Nanobody design against a Coprococcus catus HPr protein

The target is an HPr family phosphocarrier protein from Coprococcus catus.

Target sequence: MISAQVTIHTPHGLHLRPAGELAEEALKYRCRVSLAHGDKEISAKSLLGILSLCIRQDTEITVVCDGMDEQEALEGMVQFIEHL

Starting nanobody, numbered sequentially along the chain: QVQLVESGGGLVQAGGSLRLSCAASGSTSSIYNMGWYRQAPGKQRDFLAVITKSGTTGYADSVKGRFTISRDNAKNTAYLQMNSLKVEDTAVYYCAAKDLFERTYRYWGQGTQVTVSS

Modelled complex:
């Protein structure tokens, strides 16, 4: 299990479009990919899960990856978020 | 071509600290990720930590809170501060680097031995 903290810079946070793109990125990986903020942790492969976090611009979240391809997943998710 | 050179390894007693350095040279402008790995005899190479060019860090759960990765982009150097070292941290430690669009780490150092004695 590995994790990274990243900041969401998109103008409306993880609203419908960036949330959908993030879920599509997460679905490329076999391992569990989760997003955590505050006391909530949800699957990054679930659009509705991502939207439920209600992440605003300039909010820090934690990406958690656990499984066979966890390193590729963490680096891919971080890279994707940094270039949204 | 990129060359990576690790330094700072050695022998340390359990509970001690070491700071590893990884200096990158050559065509370094395209490097985005720098990471640290280790390999103990008879084991697979384990991921420890990664840092991106923008400063985002990621850690294996097994070292989170004890190890800290950092980098100096002006010097093209990554660091691994290792605190509260345990005998099970004994391994060869490797620095690795890759470009933004690469899926795998292309550049690897020779490795530096870290030995933790009780």
């Amino acid at each position: 299990m590995i994790s990274a903290q990243v900041t969401i810079h998109t103008p409306h946070g993880l609203h419908l479009r960036p949330a959908g793109e993030l879920a599509e990125e997460a679905l490329k990986y076999r391992c569990r990919v989760s997003l955590a903020h505050g006391d909530k942790e949800i699957s990054a492969k679930s659009l509705l899960g991502i939207l439920s976090l209600c992440i605003r611009q300039d909010t820090e979240i934690t990406v958690v990856c656990d499984g066979m391809d966890e390193q590729e997943a963490l680096e891919g998710m971080v890279q994707f978020i940094e270039h949204l | 071509q990129v060359q990576l050179v690790e330094s700072g390894g050695g022998l340390v007693q359990a509970g001690g600290s070491l700071r590893l350095s990884c200096a990158a040279s050559g065509s370094t402008s395209s490097i985005y990720n720098m990471g640290w790995y280790r390999q103990a005899p008879g084991k697979q190479r384990d991921f420890l930590a990664v840092i991106t060019k923008s400063g985002t860090t990621g850690y294996a759960d097994s070292v989170k809170g004890r190890f800290t990765i950092s980098r100096d982009n002006a010097k093209n150097t990554a660091y691994l501060q290792m605190n509260s070292l345990k005998v099970e941290d004994t391994a060869v430690y490797y620095c690795a680097a890759k470009d933004l669009f690469e899926r795998t780490y292309r550049y690897w150092g020779q490795g530096t031995q870290v030995t933790v004695s009780s």

Every structure and binding outcome here comes from prediction, and nothing has been measured.

The first variant combines T56V in CDR2 with R103G in CDR3, and it ranks worse than the starting design, which remains the parent sequence. The binder's Thr56 rests against the target's Val78 and hydrogen bonds to Glu82. Valine touches both but has no hydroxyl for the bond, while glycine at 103 gives up the arginine's salt bridge to the target's Glu72. Either loss could be responsible.

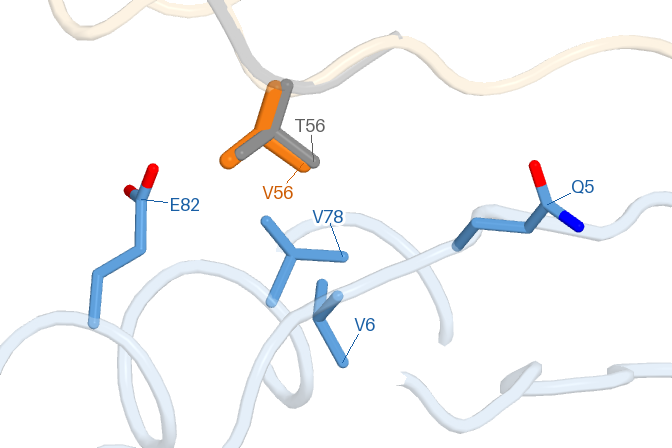
T56V is shown with Gln5, Val6, Val78 and Glu82, with the old side chain in gray, the new one in orange and the target's residues in blue. Dashes in these pictures mark polar contacts in a single prediction; the text follows the consensus of the predictions, so the two can differ.

V50L, in CDR2, is predicted to be harmless. The binder's Val50 only grazes the target's Glu75, whereas the longer leucine lies against it. The closer fit brings no clear gain, so valine stays.

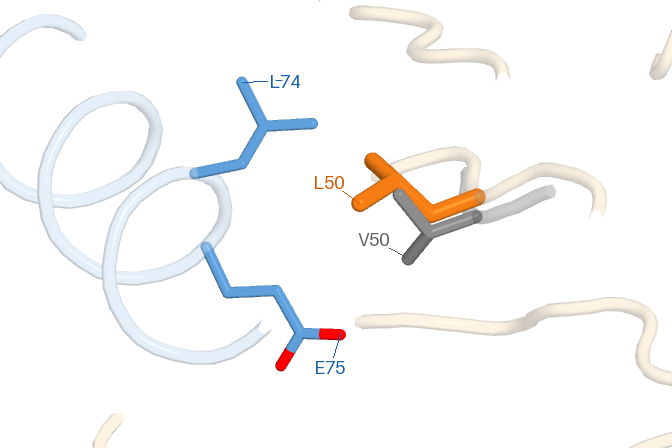
V50L is shown with the target's Leu74 and Glu75.

Pairing N33L in CDR1 with Y59N in CDR2 leaves the ranking about level, and neither edit is kept. Leucine at 33 leans on the target's Glu75, which asparagine scarcely reached. Position 59 keeps its hydrogen bond to the target's Ser3, a bond made between backbones that does not use the tyrosine ring. Elsewhere, the binder's Tyr32 gains contact with Gln79, and its Lys64 loses a hydrogen bond to Ser3.

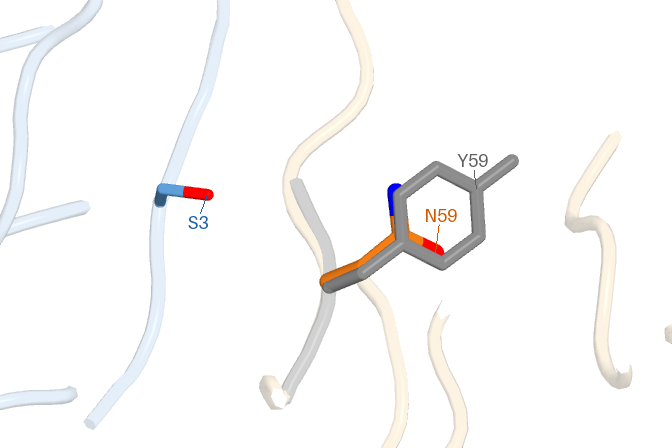
Y59N is shown with the target's Ser3.

T52R, in CDR2, is predicted to be severely damaging. The binder's Thr52 sits against the target's Glu82 and hydrogen bonds to it, but with arginine the complex can no longer be modelled reliably. A positive charge might seem suited to this acidic helix, yet the long, charged side chain may have no good way to settle there. The edit is dropped.

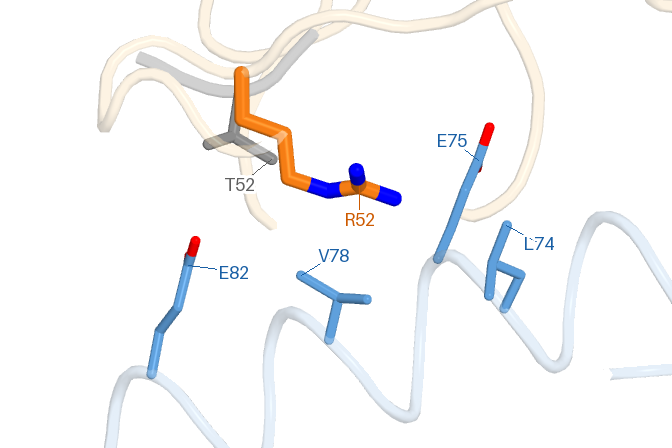
T52R is shown with the target's Leu74, Glu75, Val78 and Glu82.

The variant with G58R, also in CDR2, ranks far worse and is set aside. The binder's Gly58 lies in light contact with the target's Ser3 and Ala4 on a strand and Leu74 on the helix. Arginine leaves the binding position uncertain, probably because the chains come too close here to admit a large side chain.

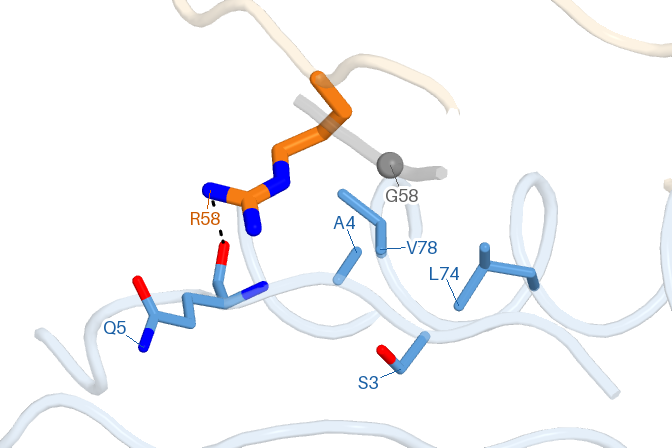
G58R is shown with the target's Ser3, Ala4, Gln5, Leu74 and Val78.

Together, T57I in CDR2 and R103S in CDR3 are predicted to be harmful, so the parent sequence stands. Isoleucine at 57 brushes the target's Ser3, Ala4 and Gln5 just as threonine did. Serine at 103 loses the salt bridge to Glu72 and finds no lasting partner. That loss is shared with the R103G variant and is a plausible cause, although neither variant changes 103 alone.

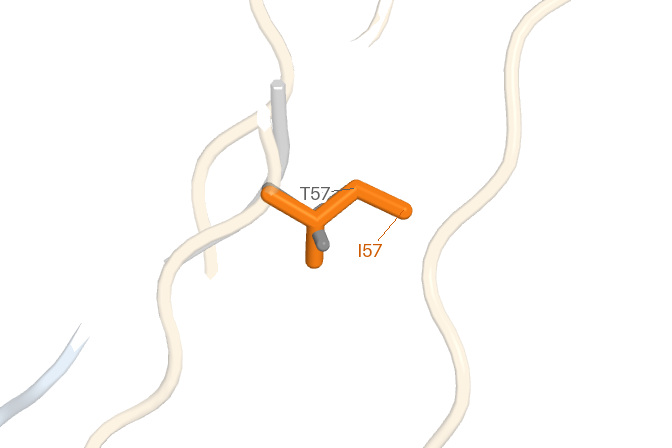
T57I is shown with no target residue near enough to be drawn.

V50K ranks far worse than the parent sequence and is discarded. In place of valine's slight contact, lysine could in principle pair with the target's Glu75, but no dependable arrangement of the complex emerges. Since leucine is tolerated, the likely difficulty is fitting a charged group into a site suited to a nonpolar one.

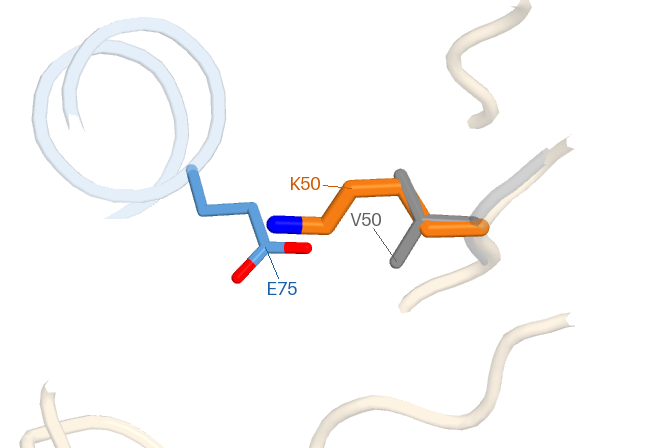
V50K is shown laid onto the earlier design's pose, with the target's Glu75.

T57G on its own is predicted to be highly advantageous, and this variant becomes the parent sequence. The contacts do not explain the gain: glycine skims the target's Ser3, Ala4 and Gln5 as threonine did, and the binder's Ser54 even loses its hydrogen bond to Glu82. Glycine can adopt backbone angles that are awkward for threonine or isoleucine, so it may let CDR2 sit more comfortably beside the target's strand.

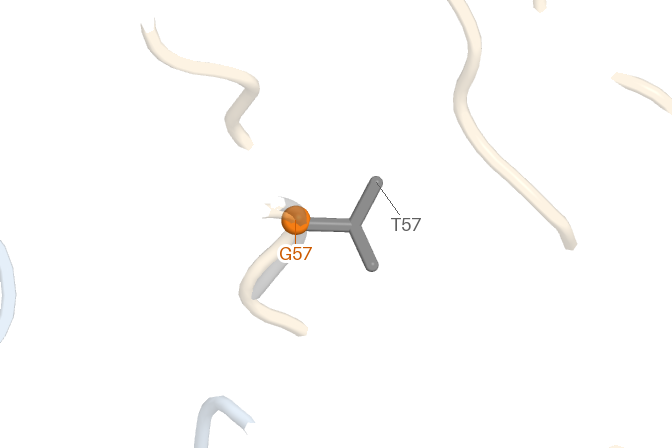
T57G is shown with no target residue within drawing range.

Y59F is predicted to be tolerated, with no real change in rank, and is not carried forward. The backbone hydrogen bond to the target's Ser3 persists, although the binder's Val50, which rests on Glu75 in the new parent sequence, loses that contact. The tyrosine hydroxyl appears dispensable.

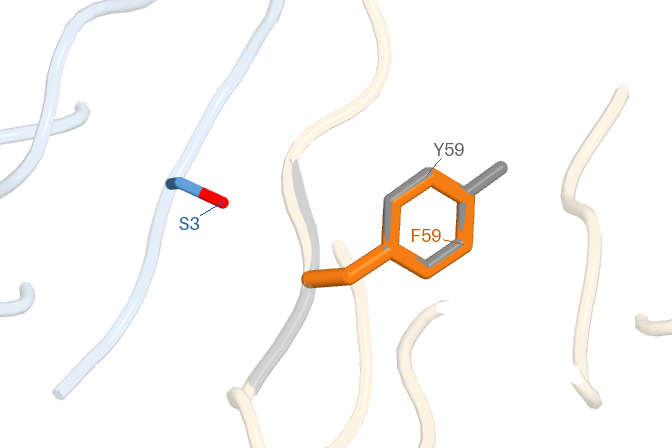
Y59F is shown with the target's Ser3.

A variant carrying both V50N and R103H ranks far worse and is not kept. Asparagine at 50 replaces valine's nonpolar contact with the target's Glu75 by a hydrogen bond. Histidine at 103 hydrogen bonds to Glu72, whereas Arg103 in this parent sequence only brushes the target's Tyr29 and Glu72. New hydrogen bonds evidently do not guarantee a better prediction. A cost for polarity at 50 would agree with the leucine and lysine results, but the histidine could also contribute.

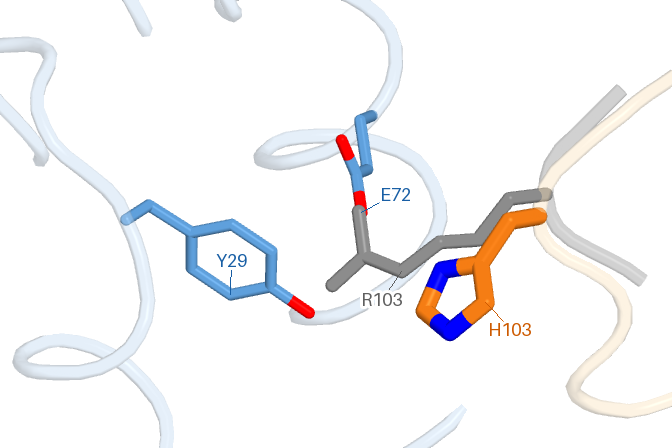
R103H is shown with the target's Tyr29 and Glu72.

T52F is predicted to be helpful and joins T57G in the parent sequence. Threonine's hydrogen bond to the target's Glu82 gives way to an aromatic ring lying across Glu75 and Val78. The binder's Asn33 gains a hydrogen bond to Glu75 and Ser54 recovers its bond to Glu82, while Tyr32 loses its own bond to Glu82. The ring probably helps by covering Val78 and the nonpolar stem of Glu75. This also suggests that the trouble with arginine here is its charge or shape more than its bulk.

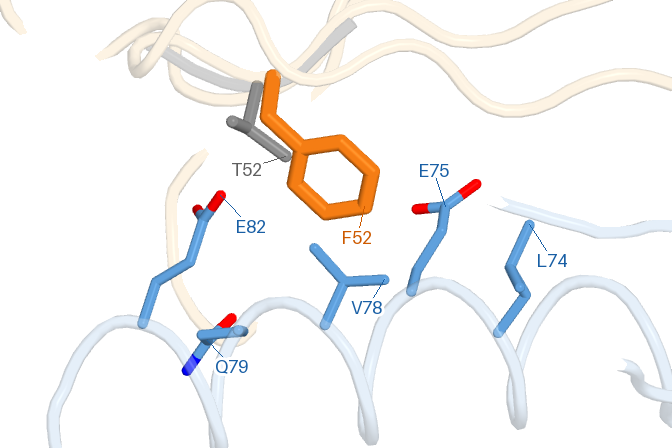
T52F is shown with the target's Leu74, Glu75, Val78, Gln79 and Glu82.

The CDR3 edits K98R and F101Q are together predicted to be harmless, and the parent sequence is unchanged. Arginine at 98 preserves lysine's salt bridge to the target's Glu75. Glutamine at 101 gives up phenylalanine's contact with Gln79 and makes no consistent one of its own. Unless the effects cancel, either basic residue serves at 98 and the ring at 101 adds little.

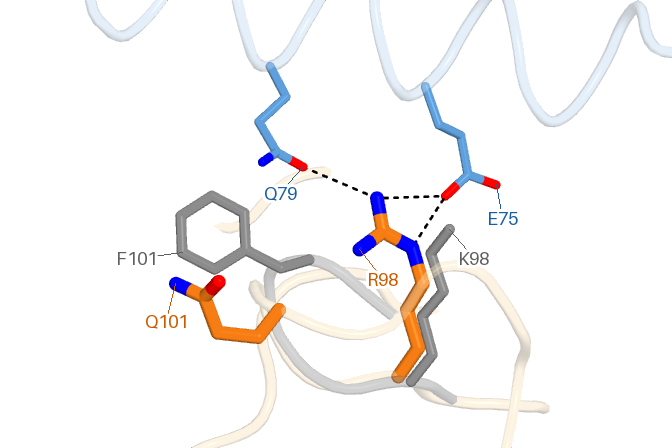
K98R and F101Q are shown with the target's Glu75 and Gln79.

Combining Y32N in CDR1 with F101L in CDR3 gives a variant that ranks better, and both edits enter the parent sequence. Tyr32 lay against the target's Gln79 and His83, while asparagine just grazes Gln79. Leucine at 101 lacks the contact that phenylalanine made with Gln79. The gain thus comes with less contact, and neither edit can be credited alone. One possibility is that the two rings crowded this part of the helix.

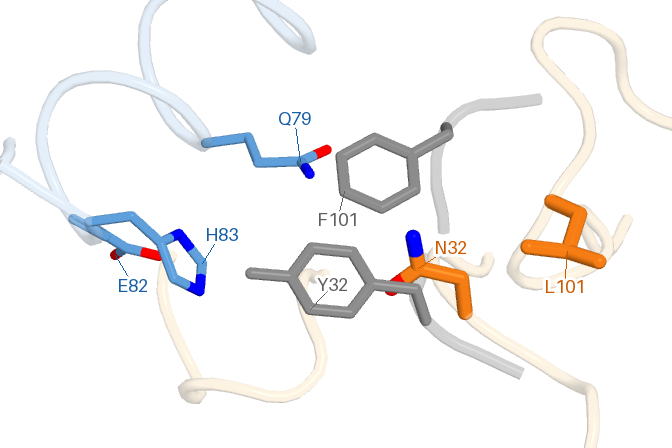
Y32N and F101L are shown with the target's Gln79, Glu82 and His83.

Y59V is predicted to be very harmful, so tyrosine stays. The backbone hydrogen bond to the target's Ser3 survives and the binder's Leu100 gains contact with Gln79, which leaves the drop unexplained by contacts. Unlike tyrosine, phenylalanine and asparagine, valine branches right next to the backbone, and that shape may disturb the local packing. The parent sequence has also changed since those other edits were tried.

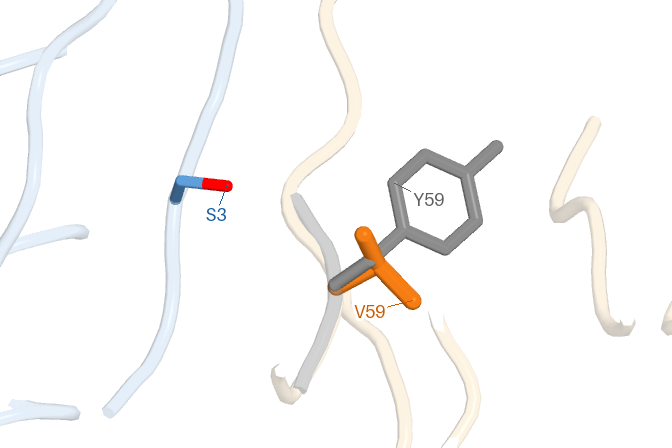
Y59V is shown with the target's Ser3.

With T56I, the ranking hardly moves and threonine is retained. Isoleucine cannot hydrogen bond to the target's Glu82, but it touches both that residue and Val78 and extends to Val6. The added nonpolar contact may make up for the lost bond. The earlier T56V variant could therefore have suffered from valine's shorter reach, from its partner R103G, or from both.

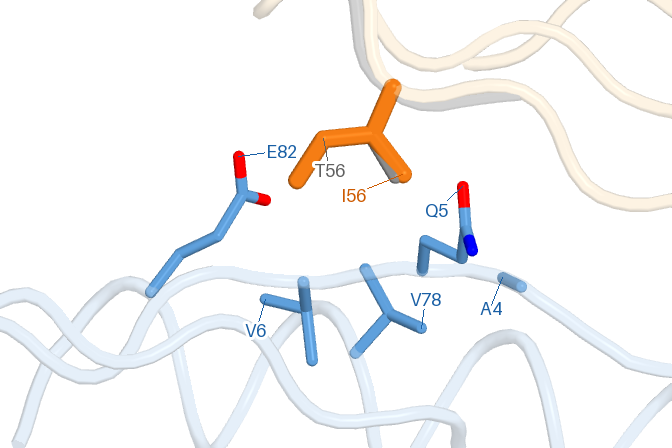
T56I is shown with the target's Ala4, Gln5, Val6, Val78 and Glu82.

S54Y, in CDR2, ranks worse and is left out. The binder's Ser54 hydrogen bonds to the target's Glu82, whereas tyrosine merely lies against it. The short serine probably holds its hydroxyl at the right distance from the carboxylate, and contact from a ring seems a poor substitute.

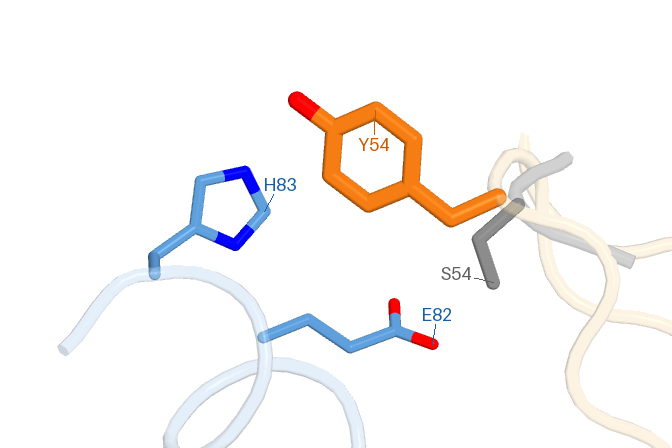
S54Y is shown with the target's Glu82 and His83.

The best design overall carries Y32N, T52F, T57G and F101L. It ranks far better than the starting nanobody, and its interface is predicted with confidence.

Final sequence: QVQLVESGGGLVQAGGSLRLSCAASGSTSSINNMGWYRQAPGKQRDFLAVIFKSGTGGYADSVKGRFTISRDNAKNTAYLQMNSLKVEDTAVYYCAAKDLLERTYRYWGQGTQVTVSS

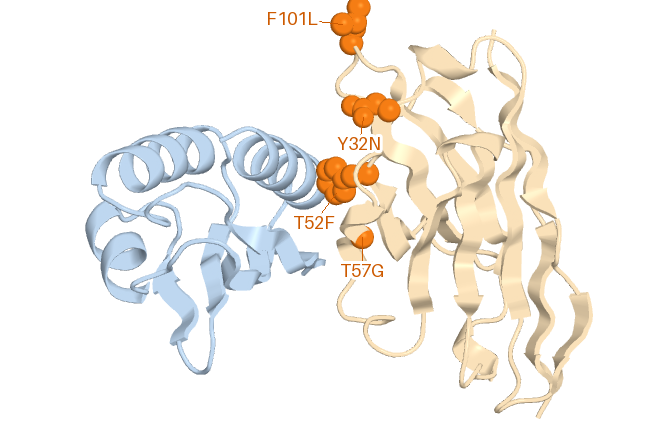
The whole final complex is shown with the target in pale blue, the binder in pale orange and the side chains that differ from the start as orange spheres.

The predictions favor a binder that holds both the target's N-terminal strand and the helix running from Gln71 to Glu82. Along the N-terminal stretch, the binder's Tyr59 and Asp61 make backbone hydrogen bonds to Ser3 and Met1, and Lys64 also bonds to Ser3. Framework Phe47 covers Ile2 and Gln71, and Tyr37 hydrogen bonds to Gln71. These framework residues are never varied, so their preferences are untested. Beside the strand, glycine is favored at 57 and 58, and either tyrosine or phenylalanine suits 59.

On the helix, the target's Glu75 takes a salt bridge from lysine or arginine at binder position 98, hydrogen bonds from Asn33 and Tyr105, and nonpolar contact from valine or leucine at 50. Phenylalanine at 52 covers Glu75 and Val78. The target's Glu82 is well served by the small hydroxyl side chains of Ser54 and Thr56, though isoleucine is tolerated at 56. Near Gln79, the smaller Asn32 and Leu101 are favored as a pair over aromatic rings.

The predictions argue against lysine at 50, arginine at 52 or 58, tyrosine at 54 and valine at 59, and less certainly against asparagine at 50. Arg103 is safest left alone, since every variant replacing it ranks worse, although each also carries another edit. Despite the helix's acidic surface, adding positive charge in CDR2 is predicted to be damaging wherever it is tried.